# Editing a nanobody against a DUF982 protein

The target is the DUF982 domain-containing protein of *Mesorhizobium alhagi*.

Target sequence: MATLEDRPFDQGVCVHGLRAGDVCNISSAREAAEWLVYEWPAETKNSDKARDARQACLAALEGAGETEDARLAFRAAAKEAGIFIGDVDRVPARDMKRKR

Starting nanobody, numbered sequentially along the chain: QVQLVESGGGSVQAGGSLRLSCAASGYTDSIKSIGWFRQAPGKEREGVAALDIKDGSTYYADSVKGRFTVSLDNAKNTVYLQMNSLKPEDTALYYCAALIFHRPLSIDPDDYLYWGQGTQVTVSA

Predicted complex (target, then binder):
């Protein structure tokens, strides 16, 4: 019995929330899918880009799609929704192993 | 992929009962809640009932409280909707849906990402 495993983004996507002053660095497919459901402006929640982003994030969680495709689709939907702030660099957890 | 399959729909006279089943497969350990929804002809999809898989708590729309009961069979990965004292107003296509996030129990259809294909319930006067 498989569990949906989270998929970290190589680069985070920083976005506004629905409440004034709320900001979040979205750094995984699971976080992106959750934001699309719970923190998305109503005006664009059912747009083609928002739907494509949800589908891409679910596909990545299921191992059927690429994680970078989910990140890019989320980023595009966030720009359309007017909540995109910027990209955030991160070091993937796997690159920390045995590094000096 | 989470898959949900509804069954148990049919025709019944007013005052009758039906039990719907929602069989879940694929990534079932990731499901946090199952919700039941319905859509009557010409109406918006509406929430009926929901069950939190982890703690067993339930929530019901006012229109069905006291008549409908949601329950879980963990061994079969199946959630049931027992519908008693059925009324013609309960006629609709009934769906189950799954919620995978750590969020409060909800019957808002917009909170759900995984959906079954639906099963028809028809209640005659």
């Amino acid at each position: 019995m498989a569990t949906l495993e989270d998929r970290p983004f190589d680069q985070g996507v920083c976005v506004h929330g629905l409440r004034a002053g709320d900001v979040c660095n979205i750094s995984s497919a699971r976080e992106a899918a959750e934001w699309l459901v719970y923190e998305w402006p109503a005006e664009t929640k059912n747009s083609d880009k928002a739907r494509d982003a949800r589908q891409a994030c679910l596909a990545a969680l299921e191992g059927a799609g690429e994680t970078e495709d989910a990140r890019l689709a989320f980023r595009a939907a966030a720009k359309e929704a007017g909540i995109f702030i910027g990209d955030v660099d991160r070091v993937p957890a796997r690159d920390m192993k045995r590094k000096r | 992929q989470v898959q949900l399959v509804e069954s148990g729909g049919g025709s019944v006279q007013a005052g009758g009962s039906l039990r719907l089943s929602c069989a879940a497969s694929g990534y079932t350990d990731s499901i946090k809640s199952i919700g039941w929804f319905r859509q009557a002809p010409g109406k918006e999809r509406e929430g009926v009932a929901a069950l939190d898989i982890k703690d067993g708590s339930t929530y019901y729309a006012d229109s069905v409280k006291g008549r409908f009961t949601v329950s879980l069979d963990n061994a079969k990965n199946t959630v049931y909707l027992q519908m008693n004292s059925l009324k013609p107003e309960d006629t609709a296509l009934y769906y189950c849906a799954a919620l995978i996030f750590h969020r409060p129990l909800s019957i808002d259809p917009d909170d759900y990402l995984y959906w079954g294909q639906g099963t028809q319930v028809t209640v005659s006067a």

All structures and binding outcomes here are computed predictions, not measurements.

## 1. L99W, F101V and D111M

In the binder's CDR3, Phe101 lies against target Ala33, Glu34 and Tyr38, while Asp111 contacts that tyrosine and Leu99 grazes it. The candidate is predicted to bind less strongly than the parent sequence, here the starting design. No reliable pose emerges. Valine may cover the target helix poorly, although the edits cannot be separated.

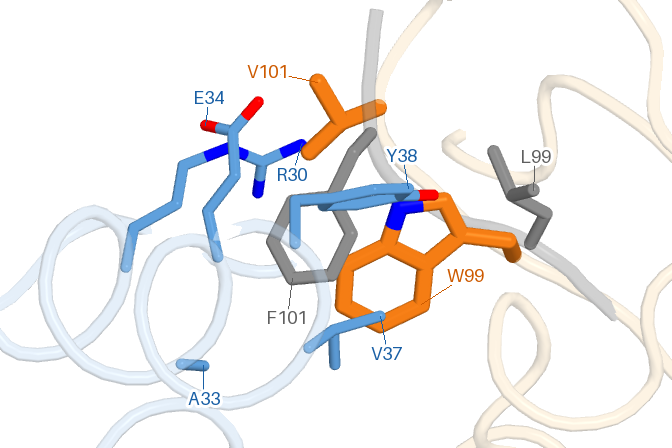
F101V and L99W are overlaid on the parent's pose near target Ala33, Glu34 and Tyr38, with old side chains gray, new ones orange and target residues blue. Only one of the repeated predictions is pictured each time, with dashes for its possible hydrogen bonds; the text goes by what most predictions agree on, which may be fewer bonds.

## 2. K54A, D110V and L113F

Binder Leu113 rests on target Val37 and Leu58, Asp110 brushes target Val37 and Lys45, and Lys54 in CDR2 makes no stable contact. With these edits, the modelled complex seems more loosely bound. Its arrangement is uncertain, so contacts offer no explanation.

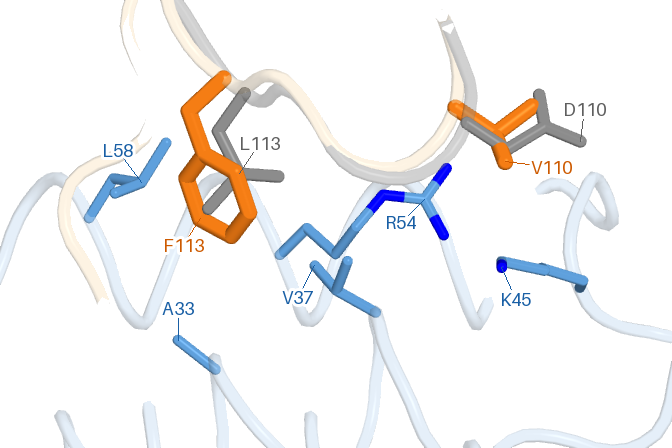
L113F and D110V appear with target Val37, Lys45, Arg54 and Leu58.

## 3. T28I, P104Y and D111M

Thr28 in CDR1 grazes target Met1 and Ala2; in CDR3, Pro104 has no lasting partner and Asp111 contacts target Tyr38. Predicted affinity rises, and this candidate becomes the parent sequence.

Tyr104 now meets target Tyr38, Met111 covers target Val37, and Ile28 only brushes target Ala2. Binder Phe101 also reaches Val37, binder Asp29 forms a backbone hydrogen bond with Ala2, and binder Arg103 gains a salt bridge to target Glu39 while losing packing against Glu34. Better burial of the Val37–Tyr38 patch plausibly contributes.

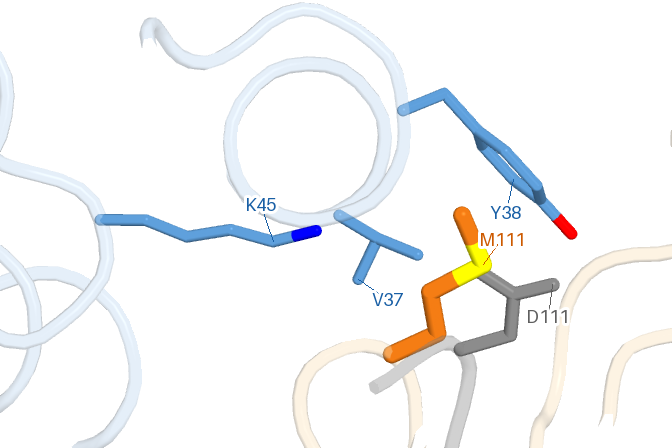
D111M appears with target Val37, Tyr38 and Lys45.

## 4. R103K, D108M and Y112I

Binder Arg103 forms salt bridges with target Glu34 and Glu39 and leans on Tyr38. Binder Asp108 pairs with target Lys45, while Tyr112 in the same loop lacks a steady contact. The candidate is predicted to bind far less strongly than the parent sequence and cannot be placed reliably. Methionine removes a complementary charge, and lysine may span two carboxylates less well than arginine.

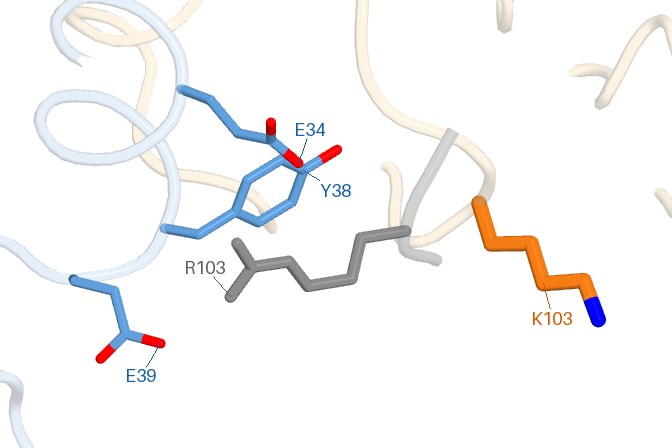
R103K is overlaid on the parent's pose beside target Glu34, Tyr38 and Glu39.

## 5. Y27M, S30Q and L99P

In CDR1, Tyr27 lies along target Ala2, Thr3 and Leu4, and Ser30 hydrogen-bonds to the Leu4 backbone. Binder Leu99 skims target Val37 and Tyr38. The edited complex seems much more loosely bound in the prediction, with no dependable pose. Glutamine may be too long for serine's bond, and proline may distort CDR3.

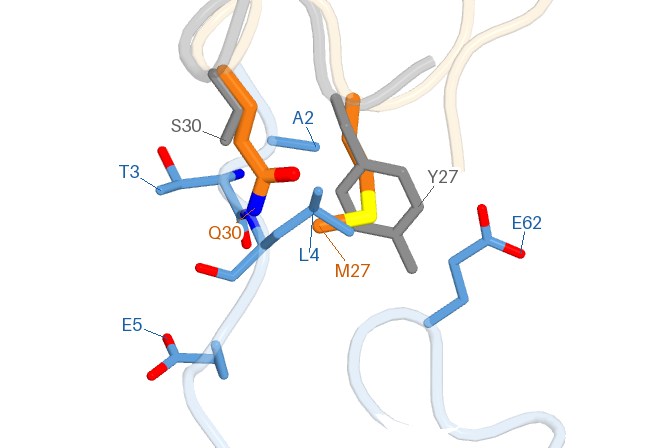
Y27M and S30Q are overlaid on the parent's pose near target Ala2, Thr3 and Leu4.

## 6. R103H, D108T and M111R

Binder Arg103 pairs with target Glu34 and Glu39, Asp108 pairs with target Lys45, and Met111 covers target Val37. Computed affinity falls sharply, leaving the new contacts unresolved. Lost salt bridges and a charge facing nonpolar valine are both plausible causes.

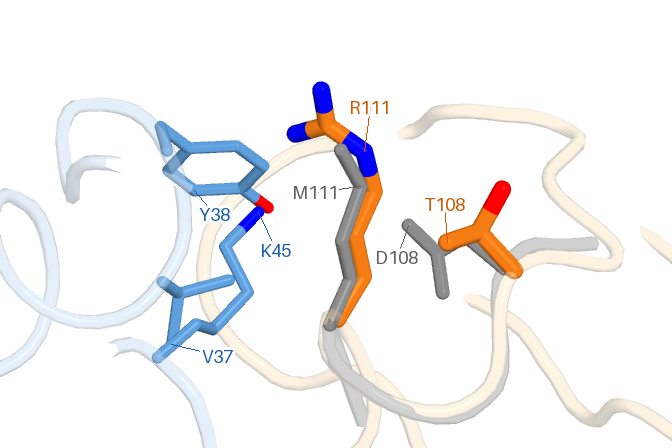
M111R and D108T appear with target Val37, Tyr38 and Lys45.

## 7. I100M, Y104F and D108N

Binder Ile100 touches target Leu4 and hydrogen-bonds through its backbone to target Arg30; Tyr104 and Asp108 engage target Tyr38 and Lys45, respectively. The candidate is expected to bind far more weakly and has no trustworthy pose. Though conservative, the edits remove a branch, a hydroxyl and a charge, any of which might matter.

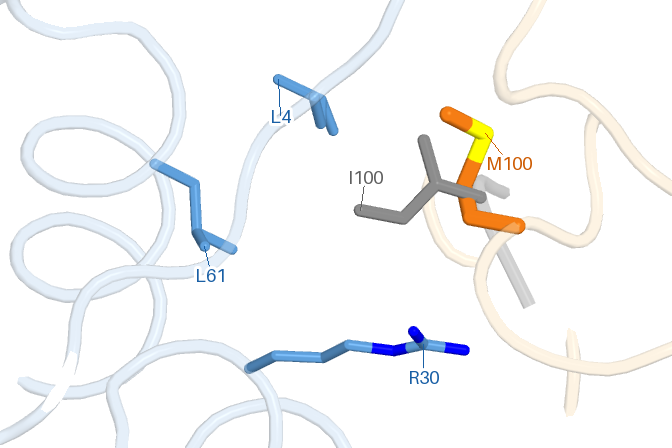
I100M appears with target Leu4, Arg30 and Leu61.

## 8. H102D, D110V and L113F

Binder His102 grazes target Tyr38, and Leu113 rests on target Val37 and Leu58. Binder Asp110 contacts target Lys45 and hydrogen-bonds to Asn46 and, through its backbone, Arg54. With these edits the modelled complex seems more tightly bound, and all are carried forward.

Phe113 adds target Ala33 and Arg54 to leucine's contacts, suggesting that the ring better fills the space between helices. Val110 loses the Asn46 bond, and Asp102 remains peripheral. Binder Gln1 loses packing against target Glu62, and binder Asp29 its backbone bond. D110V and L113F also occur in the weaker candidate 2, so their effect apparently depends on the surrounding sequence.

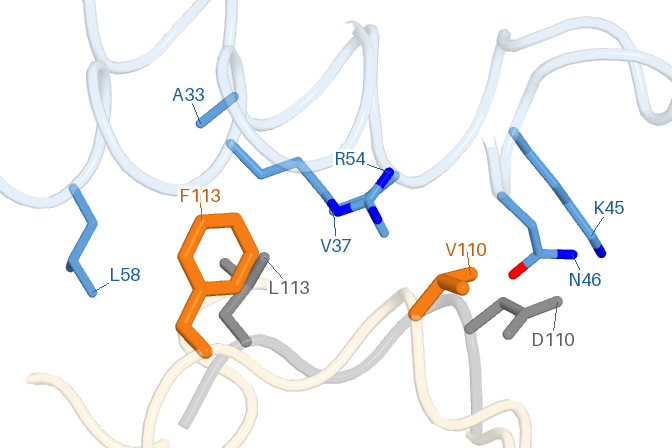
L113F and D110V appear with target Ala33, Val37, Asn46, Arg54 and Leu58.

## 9. Y27F, F101V and D108Y

Binder Phe101 now spans target Arg30, Ala33, Glu34, Val37 and Tyr38. Tyr27 lines the target's N-terminus, and Asp108 pairs with target Lys45. Predicted affinity drops steeply, and no pose is convincing. A smaller side chain on the helix and a lost salt bridge could each be responsible.

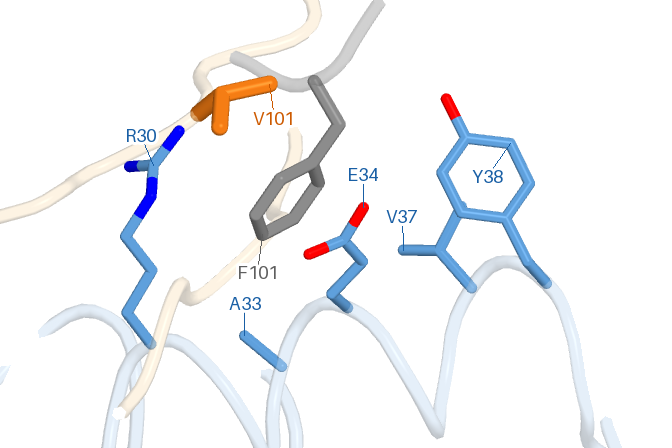
F101V is overlaid on the parent's pose against target Arg30, Ala33, Glu34, Val37 and Tyr38.

## 10. S33L, I34M and L99A

Ser33 and Ile34 in CDR1 have no stable target contact, and binder Leu99 only skims target Val37 and Tyr38. The candidate is predicted to bind more strongly and becomes the parent sequence.

None of the new residues engages the target steadily. Binder Val110 gains packing against target Arg54, while Ile100 loses its bond to target Arg30. These contacts do not clearly explain the gain, which may reflect altered loop support.

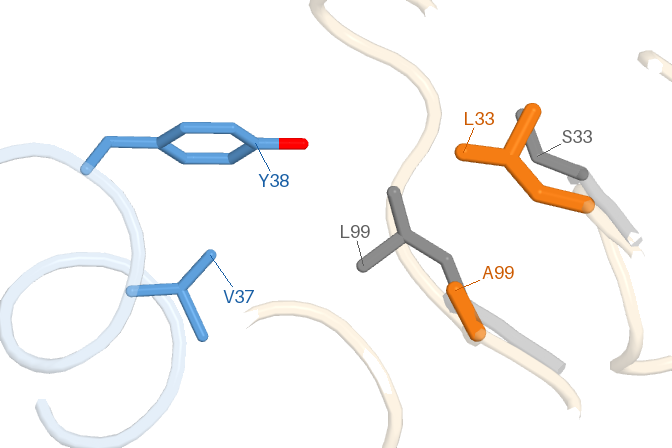
L99A and S33L appear with target Val37 and Tyr38.

## 11. I53T, K54A and L105I

Ile53 and Lys54 in CDR2 and Leu105 in CDR3 lack persistent target contacts. The modelled complex seems about as tightly bound, and the parent sequence is retained. The replacements also stay out of the interface, which probably explains the tolerance.

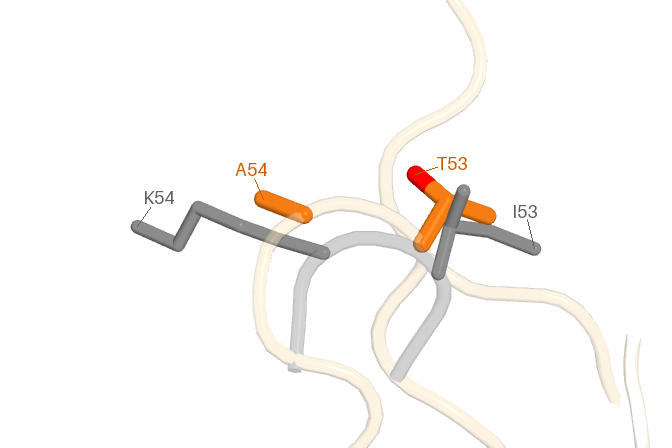
I53T and K54A appear with no target residue near enough to draw.

## 12. Y27V, F101T and V110T

Binder Tyr27 touches target Ala2, Phe101 covers the target helix from Arg30 to Tyr38, and Val110 meets target Lys45 and Arg54. Computed affinity falls greatly, without a reliable pose. Small, polar threonine seems a poor substitute for the phenyl ring, though the other edits may contribute.

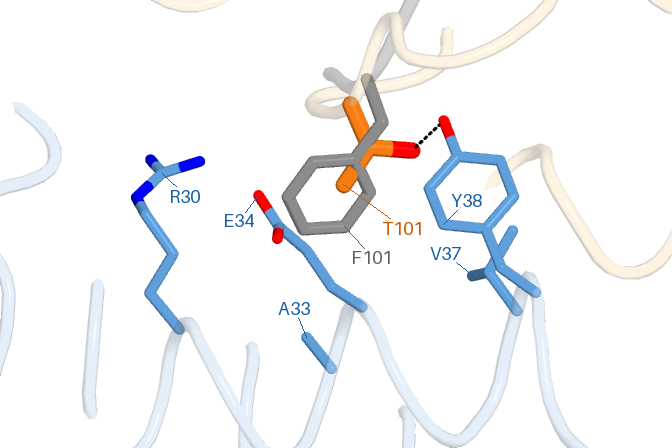
F101T appears with target Ala33, Glu34, Val37 and Tyr38.

## 13. G26K, I28V, F101I and F113I

Gly26 and Ile28 in CDR1 have no steady partners. Binder Phe101 and Phe113 share target Ala33 and Val37, with Phe113 also reaching Arg54 and Leu58. Predicted binding is far weaker than for the parent sequence, and the geometry is uncertain. Both rings give way to nonpolar isoleucine, suggesting that hydrophobicity alone is insufficient.

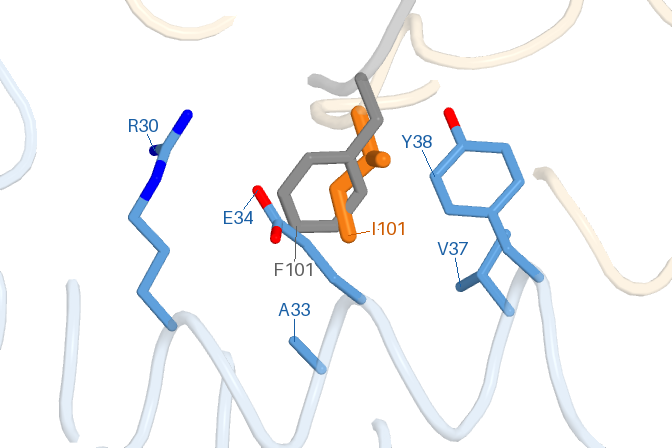
F101I appears with target Arg30, Ala33, Val37 and Tyr38.

## 14. Y27W, S30D, F101Y and F113L

Binder Tyr27 and Ser30 touch target Ala2 and Leu4, respectively, while Phe101 and Phe113 cover the target helices. The computed complex seems much more loosely bound and has no settled arrangement. A buried hydroxyl on Tyr101, a charge on Asp30 or reduced coverage by Leu113 could each be costly.

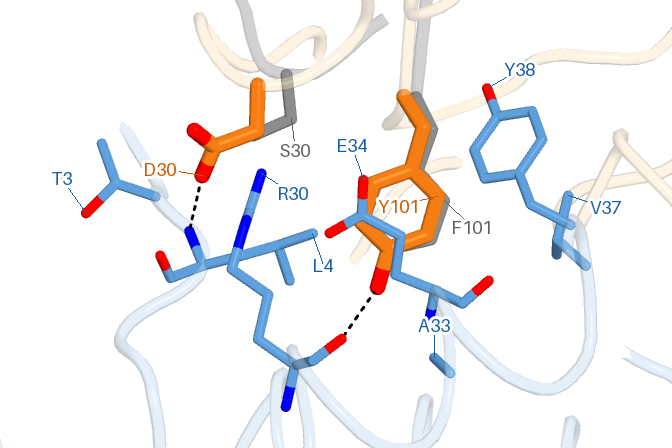
F101Y and S30D appear with target Leu4, Arg30, Glu34 and Tyr38.

## 15. Y27W, V110H and F113H

Binder Tyr27 contacts target Ala2; Val110 meets target Lys45 and Arg54; Phe113 spans target Ala33, Val37, Arg54 and Leu58. Predicted affinity falls.

Trp27 reaches target Ala2, Leu4 and Glu62. His110 touches target Val37 and Lys45 and hydrogen-bonds to the Val37 backbone, but His113 retains only target Leu58. Lost packing between the helices may outweigh the additions.

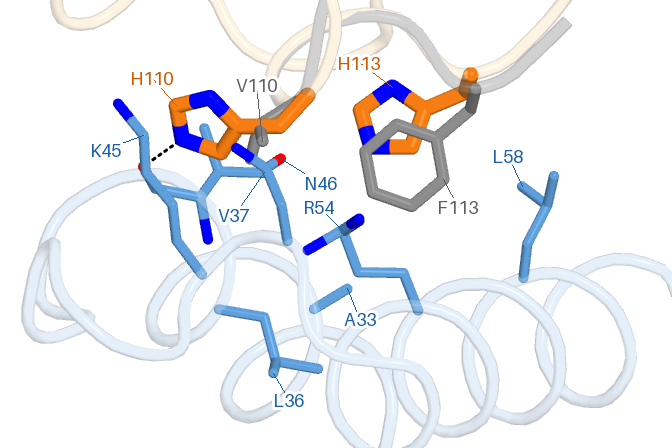
V110H and F113H appear with target Val37, Lys45, Arg54 and Leu58.

## 16. Y27W, D52N, K54A and S106G

Binder Tyr27 touches target Ala2, whereas Asp52 and Lys54 in CDR2 and Ser106 in CDR3 make no stable contact. The candidate is predicted to bind more strongly than the parent sequence, and its edits are kept.

Trp27 again adds target Leu4 and Glu62, and the other replacements gain no steady partners. Binder Val110 and Met111 lose contact with target Lys45 and Tyr38, respectively. The larger indole plausibly helps by linking the target's N-terminus to a helix, although no candidate isolates it.

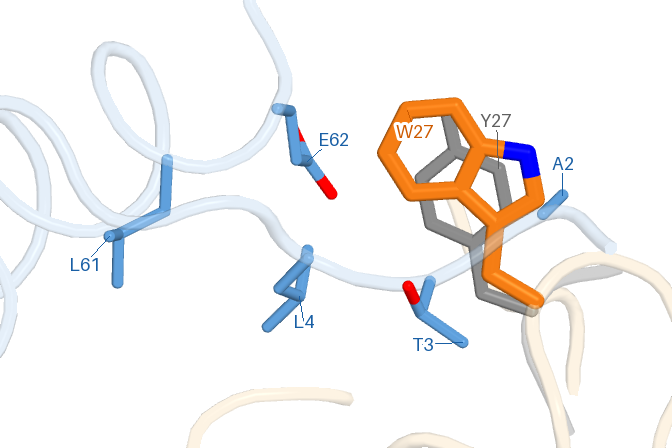
Y27W appears with target Ala2, Leu4 and Glu62.

## The resulting design

Candidate 16 is the overall best and is predicted to bind far better than the start. It carries Y27W, T28I, S33L, I34M, D52N, K54A, L99A, H102D, P104Y, S106G, D110V, D111M and L113F.

Final sequence: QVQLVESGGGSVQAGGSLRLSCAASGWIDSIKLMGWFRQAPGKEREGVAALNIADGSTYYADSVKGRFTVSLDNAKNTVYLQMNSLKPEDTALYYCAAAIFDRYLGIDPVMYFYWGQGTQVTVSA

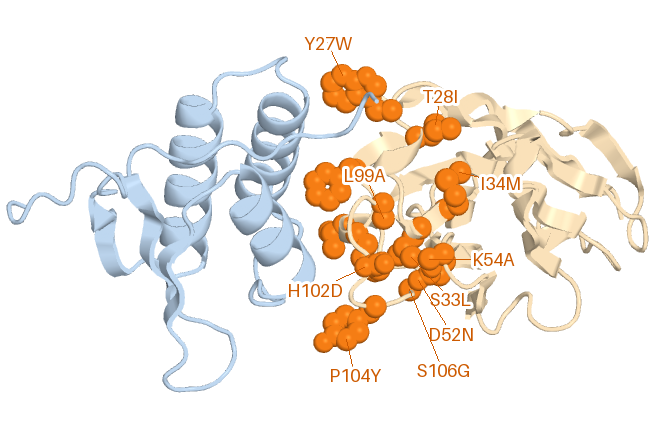
The final complex shows the target in pale blue and the binder in pale orange, with side chains that differ from the start as orange spheres.

The predictions favor an aromatic, largely nonpolar CDR3 surface against the target helices. Binder Phe101 and Phe113 share target Ala33 and Val37, supported by Tyr104 on target Tyr38, Met111 on target Val37, Val110 on target Arg54, and Tyr114 on target Leu58 and Glu62. Complementary charges accompany this core: binder Arg103 for target Glu34 and Glu39, and binder Asp108 for target Lys45. In CDR1, they favor a large aromatic at position 27 and a small hydrogen-bonding residue at 30, both joining binder Ile100 against target Leu4.

The predictions argue against replacing binder Phe101, Arg103 or Asp108, or making position 113 smaller or more polar. Every such candidate is computed to bind less well, although each carries several edits, so these preferences remain inferences.